# Design review: a minibinder against a CaMKII association domain

The target was a calcium/calmodulin-dependent protein kinase II (CaMKII) association-domain protein.

Target sequence: MESTKQTVLDLTNQLLQSIQNADWATYSKLCDPSLSCFEPEAQGHLVEGMEFHKFYFDLPRGGGKAPVNTTMASPHVRLIGDGNVAIVSYVRLVQRVTESGGPKTAAFEETRVWEKGSNGEWRHVHFHRSKASLE

Starting binder sequence: NDDDDYKVYQIYIYLVLEEILEPEFLGEPFDVDSEENQEKVERLRKFYEKLKKEGPKSKEEIDDARRLVGELLGGYFPI

Predicted starting complex, target first:
Amino acid sequence: MESTKQTVLDLTNQLLQSIQNADWATYSKLCDPSLSCFEPEAQGHLVEGMEFHKFYFDLPRGGGKAPVNTTMASPHVRLIGDGNVAIVSYVRLVQRVTESGGPKTAAFEETRVWEKGSNGEWRHVHFHRSKASLE
Amino acid sequence: NDDDDYKVYQIYIYLVLEEILEPEFLGEPFDVDSEENQEKVERLRKFYEKLKKEGPKSKEEIDDARRLVGELLGGYFPI
């Protein structure tokens, strides 16, 4: 169980790195084609399938590239279904230095669900992202 | 085909703009003190209002909006 939890954490890190690096091949390989999600940029709508995600990966990257760092803070893994389903929860910290020179950190609460297929491969099947309110 | 893709992109950019143009969001991922970013936000706000009122826009207008969103988000993509 503990090695399984670490495997799913490693996959979640790979997923987040694929997003940061605009690596559609890796992102889509980790995701089930029927992936569903809620996220703040489509509030009020359950997003199904990969089309909305591809929209982000297809956005033109600007010429400038301020460094962006992504951290998965306080990760937790819950295994259910005899270890074939994993619920991963964490705070995603997205950090960059702005042109005005100050560091900026955005925080998101994220829950991601992974399912182990009959071939033994884990697939990302659902997630929920919400913006963390920091007062 | 390409035309069908741009219809879908218009729906997606409308949804994204409805959220990222909110004052609370603008304070988190964007450098709001940047005059360049303020100009980009203003252009996107005008595009969003036109899209709401007038409906479908040309491929060129959609591409311009997609470029501005990509520039504002920088290396951060909300997925």
């Amino acid at each position: 169980m503990e090695s399984t939890k670490q495997t799913v954490l490693d996959l979640t890190n790979q997923l987040l790195q694929s997003i940061q690096n605009a690596d559609w091949a890796t992102y889509s390989k980790l995701c089930d084609p029927s992936l569903s999600c809620f996220e703040p940029e489509a509030q009020g709508h359950l997003v199904e399938g990969m089309e909305f995600h591809k929209f982000y990966f297809d956005l033109p990257r600007g010429g400038g590239k301020a460094p962006v760092n992504t951290t998965m803070a306080s990760p937790h893994v819950r295994l259910i279904g005899d270890g074939n389903v994993a619920i991963v929860s964490y705070v995603r910290l997205v950090q960059r230095v702005t042109e005005s020179g100050g560091p900026k950190t955005a925080a998101f609460e994220e829950t991601r669900v992974w399912e182990k297929g009959s071939n033994g491969e884990w697939r990302h099947v659902h997630f929920h992202r919400s913006k963390a309110s920091l007062e | 085909n390409d035309d069908d893709d741009y219809k879908v992109y218009q729906i997606y950019i409308y949804l994204v703009l409805e959220e990222i143009l909110e004052p609370e969001f603008l304070g988190e991922p964007f450098d709001v003190d940047s005059e360049e970013n303020q100009e980009k936000v203003e252009r996107l706000r005008k595009f969003y209002e036109k899209l709401k009122k007038e409906g479908p826009k040309s491929k060129e207008e959609i591409d311009d909006a997609r470029r501005l969103v990509g520039e504002l988000l920088g290396g951060y993509f909300p997925i």

All structures and outcomes below were predicted by a structural model and, though plausible, have not been verified by experiment.

## 1. V8K+V16I

V8K+V16I strengthened predicted binding and became the baseline. In the binder's first helix, K8 formed a salt bridge with target E51, where valine had made no stable contact. The larger I16 kept valine's packing against target F52 and Y56 and added F55. Either the charge pairing or the fuller hydrophobic fit could account for the gain.

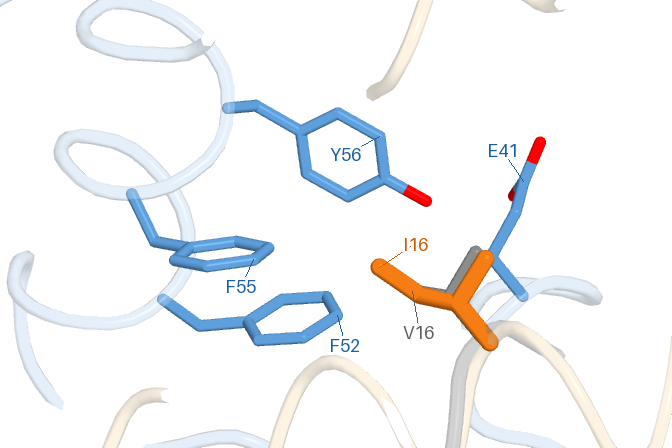
V16I, with the old side chain in gray, the new one in orange, and target E41, F52, F55 and Y56 in blue. Only one of the repeated predictions is pictured each time, with dashes for its possible hydrogen bonds; the text follows the consensus of the predictions, so the two can differ.

## 2. K8Y+G27W+P78L

With K8Y+G27W+P78L, predicted binding was essentially unchanged, and the baseline stayed. Y8 lost the salt bridge to target E51, while W27 in helix 2 gained packing against target A106 and F108. Near the binder's C-terminus, position 78 exchanged target Y56 for F108. Gains and losses may have cancelled.

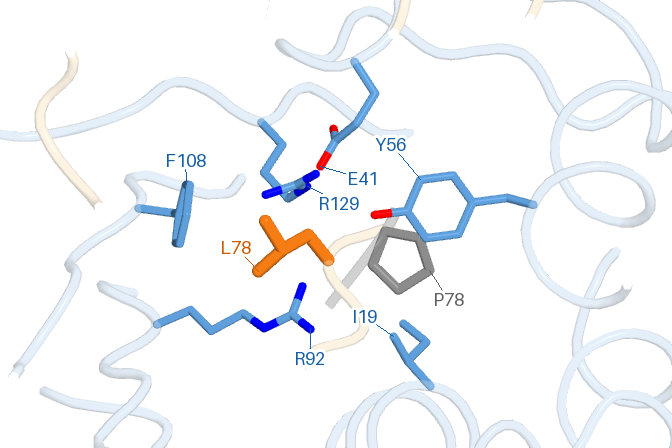
P78L, shown with target residues including Y56, F108 and R129.

## 3. I16W+G70L

I16W+G70L made predicted binding much weaker and was dropped. I16 had fitted against target F52, F55 and Y56, and G70 in helix 4 had grazed target L59 and P60. Neither replacement could be placed reliably, so crowding by the larger side chains is only a plausible explanation.

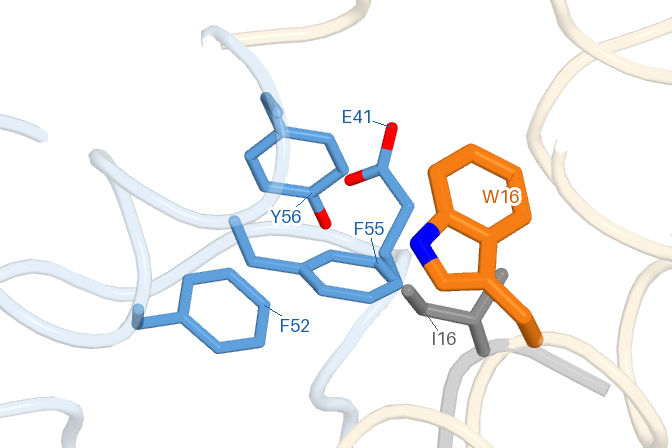
I16W beside target E41, F52, F55 and Y56.

## 4. L15V

L15V had little effect on predicted binding and was not retained. The shorter helix 1 side chain rested against target A42 instead of H45, apparently an even trade.

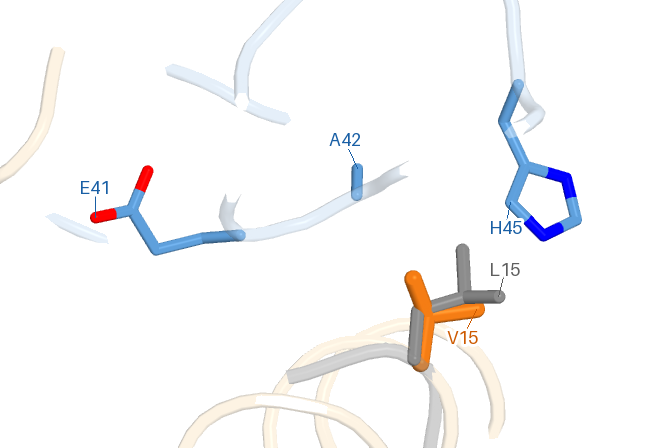
L15V with target E41, A42 and H45.

## 5. P29Y

Predicted binding was much stronger with P29Y, which joined the baseline. Proline in helix 2 had only brushed target R96. Tyrosine packed against target E41 and K131 and hydrogen-bonded to E41, while its backbone bonded to R96. A ring with a polar tip seemed well suited to these long, charged side chains. Binder E19 also gained a salt bridge to target K131.

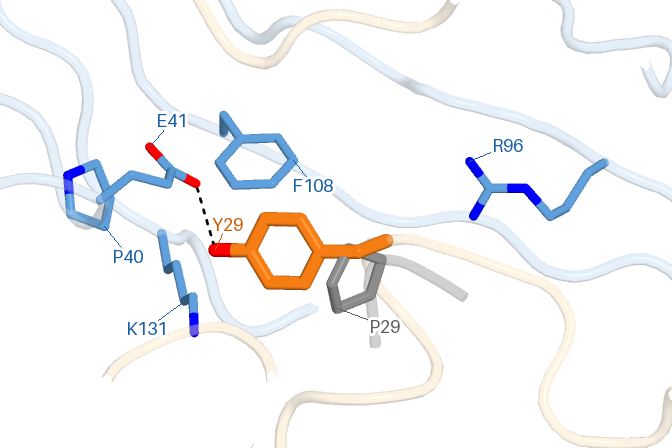
P29Y among target P40, E41, R96, F108 and K131.

## 6. Y29Q+D33E

Y29Q+D33E was expected to hurt binding, so the baseline stood. Q29 made only glancing contacts in place of tyrosine's packing and hydrogen bonds. In the following loop, E33 lost the hydrogen bonds that aspartate had made to target T98 and S100. Either loss could have contributed.

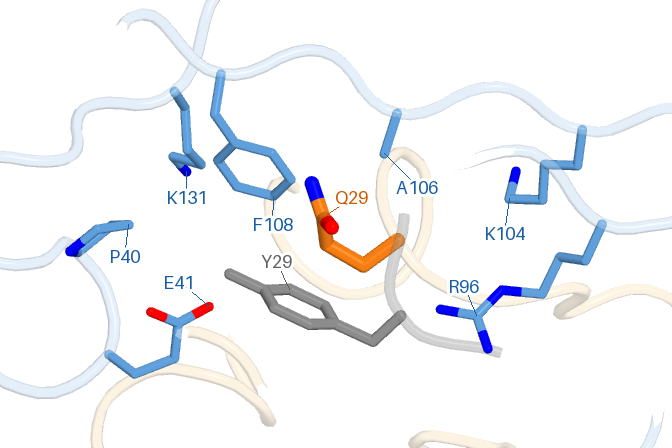
Y29Q, shown with target residues including E41, R96 and K131.

## 7. Y12F

Y12F weakened predicted binding and was set aside. With or without its hydroxyl, this helix 1 ring packed against target E51, F52 and F55, so the local contacts did not explain the result. Elsewhere, binder E19 lost its salt bridge to target K131.

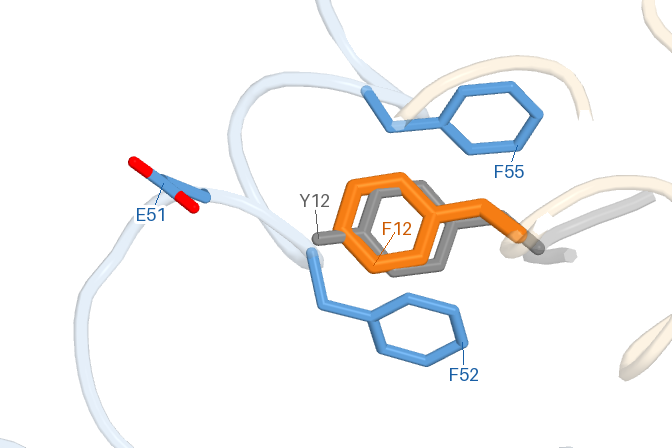
Y12F beside target E51, F52 and F55.

## 8. F77I

For F77I, predicted binding was weaker, and the baseline was kept. In the binder's C-terminal loop, isoleucine met the same hydrophobic patch as phenylalanine: target I19, A22, Y56 and F57. Contacts shifted elsewhere, including loss of the bridge from binder E19 to target K131, but no clear cause emerged.

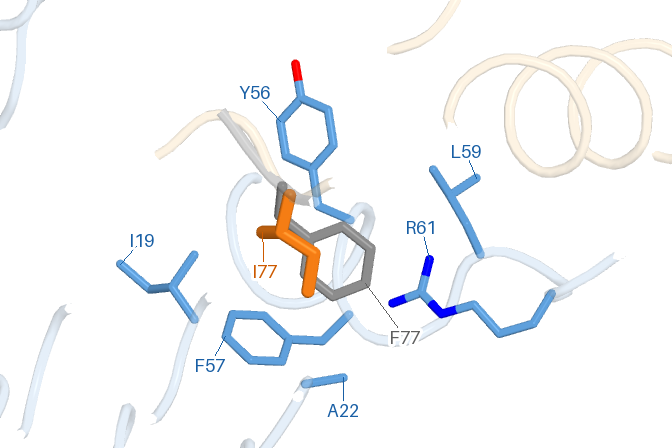
F77I with target I19, A22, Y56, F57, L59 and R61.

## 9. P56Y+Y76D+F77I

P56Y+Y76D+F77I was expected to hurt binding and was not adopted. Binder loop position 56 made no lasting target contact before or after. D76 traded tyrosine's packing against target V94 for a salt bridge to R96, and I77 kept its hydrophobic partners while adding target R61. Because F77I alone had also weakened predicted binding, the decline could not be assigned to Y76D.

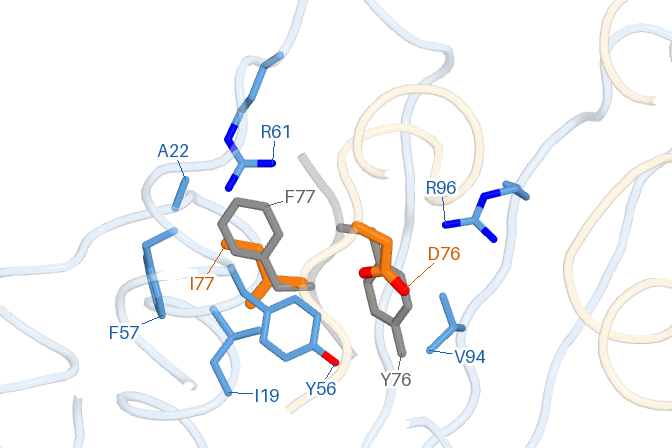
F77I and Y76D, shown with target residues including Y56, F57, V94 and R96.

## 10. Y29Q

On its own, Y29Q left predicted binding much weaker and was rejected. The backbone hydrogen bond to target R96 survived, but the bond to E41 and the packing against E41 and K131 disappeared. This suggested that tyrosine's value lay in its side chain, which a flexible polar group could not replace. Why the penalty had been smaller alongside D33E was unclear.

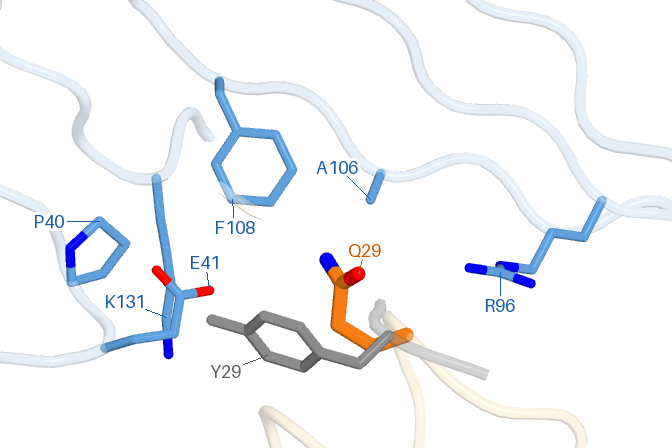
Y29Q among target P40, E41, R96, A106, F108 and K131.

## 11. F25I+F30I

F25I+F30I sharply weakened predicted binding, leaving the baseline in place. In helix 2, I25 largely lost phenylalanine's packing against target K131. Loop position 30 made only marginal target contact either way. Binder D33 also lost its hydrogen bonds to target T98 and S100, so one or both rings may have helped position this segment.

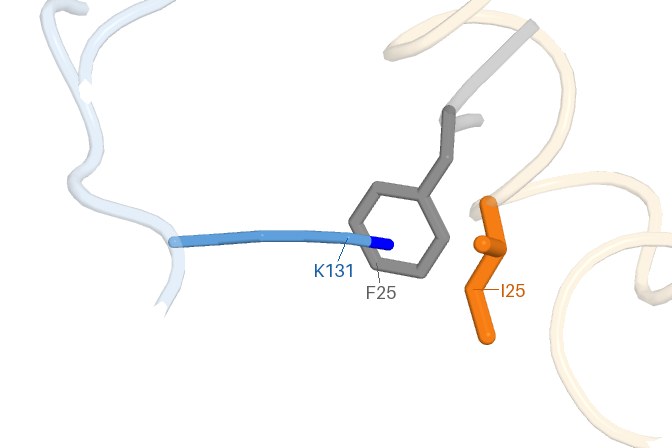
F25I beside target K131.

## 12. R66A

R66A was expected to hurt binding considerably and was discarded. From helix 4, arginine had lain against target F55, L59 and P60 and hydrogen-bonded to the backbone of D58. Alanine merely skimmed L59 and P60, probably because it lacked the reach to cover this surface.

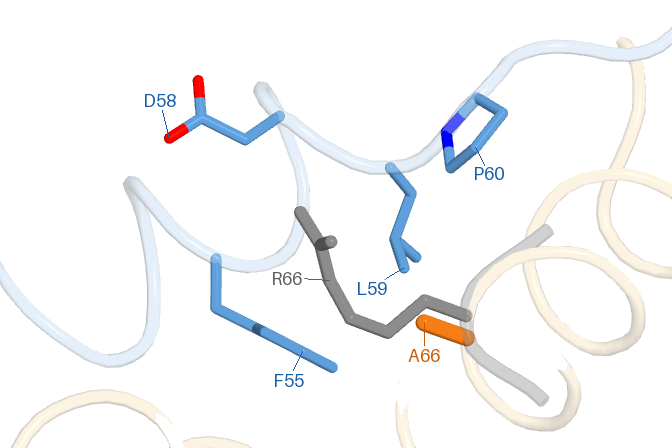
R66A with target F55, D58, L59 and P60.

## 13. K8Y

With K8Y alone, predicted binding was much weaker, so lysine stayed. Tyrosine scarcely contacted target E51 and could not form the salt bridge, suggesting that positive charge mattered here. The same mutation had been tolerated in variant 2, where its companion mutations or the earlier baseline may have masked the cost.

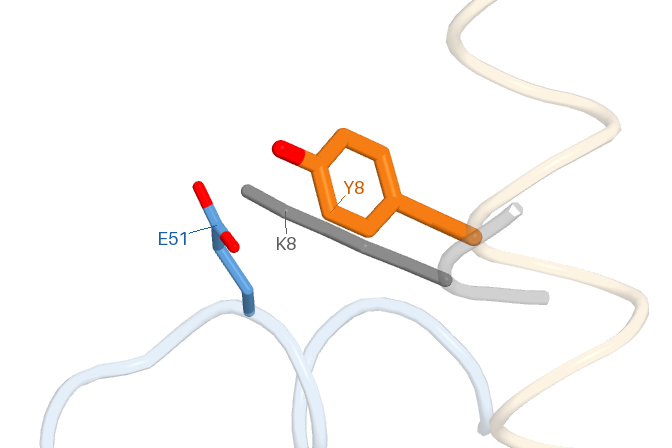
K8Y beside target E51.

## 14. Y9K+L73M

Y9K+L73M gave far weaker predicted binding and was not carried forward. In helix 1, K9 still touched target F55 but offered it no aromatic ring. In helix 4, M73 lost most of leucine's contact with target Y56. Poorer packing against these aromatics was a likely cause, though the two mutations were not separated.

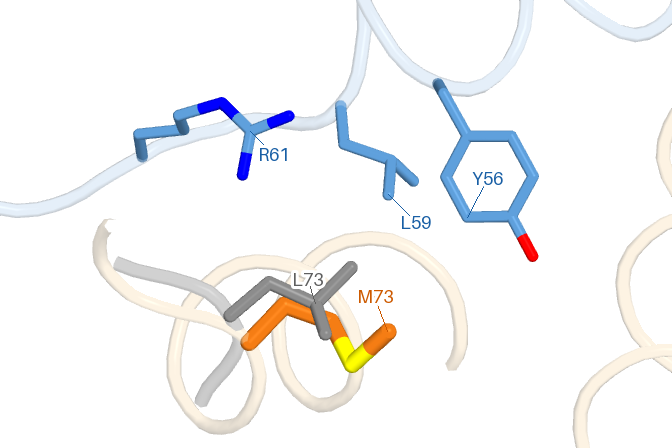
L73M with target Y56, L59 and R61.

## 15. Y12F+F25N+F77I

Y12F+F25N+F77I made predicted binding much stronger and became the baseline. N25 replaced packing against target K131 with a hydrogen bond, a natural pairing of amide and lysine. F12 and I77 kept their predecessors' partners. In the C-terminal loop, binder G74 gained a backbone-to-backbone hydrogen bond with target A66, and binder Y76 gained packing against target P67.

Y12F and F77I had each been unfavorable alone. F25N may have outweighed them, or the mutations may have worked only in combination; no variant isolated F25N to settle this.

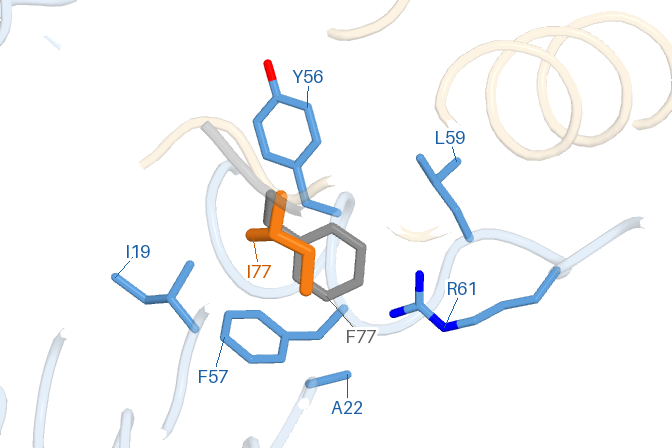
F77I among target I19, A22, Y56, F57, L59 and R61.

## 16. Y76V

Y76V was expected to hurt binding greatly and was not kept. Tyrosine had packed against target P67 and R96, whereas valine contacted V68 instead. The backbone bond between binder G74 and target A66 also vanished, suggesting that the large ring helped hold the two loops together.

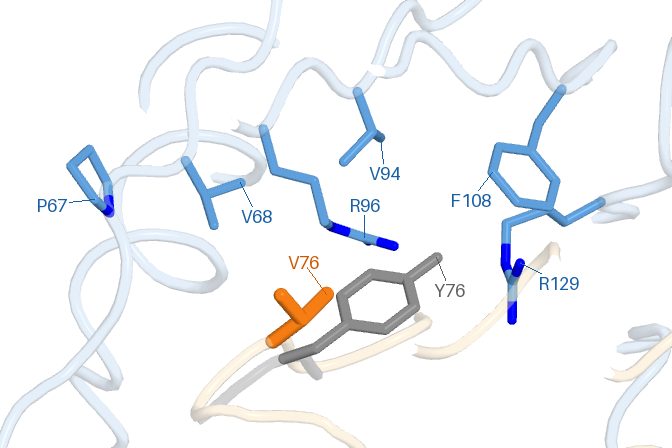
Y76V, shown with target residues including P67, V68 and R96.

## The final design and what the predictions favor

Variant 15 was the best overall, with much stronger predicted binding than the start. It carried V8K+Y12F+V16I+F25N+P29Y+F77I.

Final binder sequence: NDDDDYKKYQIFIYLILEEILEPENLGEYFDVDSEENQEKVERLRKFYEKLKKEGPKSKEEIDDARRLVGELLGGYIPI

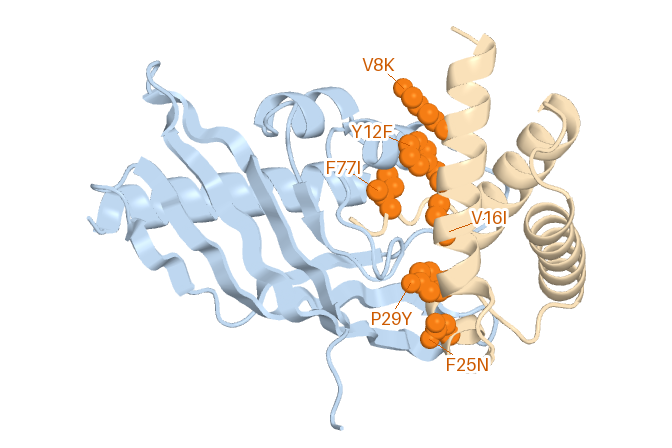
The final complex, with the target in pale blue, the binder in pale orange, and side chains that differ from the start as orange spheres.

The predictions favor hydrophobic coverage of target F52, F55 and Y56, supplied by aromatic binder residues Y9 and F12 and aliphatic I13, I16 and L73. They also favor a closely fitted C-terminal loop. There, binder Y76 laid a large ring against target P67 and R96, and binder I77 and I79 filled the hydrophobic patch around target I19, Y56 and F57. The backbones of binder P78 and I79 bonded to target R129, R92 and R112, although I79 was never varied.

Around this core, the preferred side chains complement the target's charges: a positive residue at binder position 8 for target E51, tyrosine at 29 for target E41 and, less certainly, a hydrogen-bond acceptor at 25 for target K131. At binder position 66, a long arginine that reaches target F55 is favored.

The predictions argue against shrinking binder Y29, R66 or Y76, removing the charge at 8, or adding bulk at 16 and 70 together. The pairs F25I+F30I and Y9K+L73M are also disfavored. Combinations deserve their own evaluation, since two mutations that weakened predicted binding separately were both part of the best design.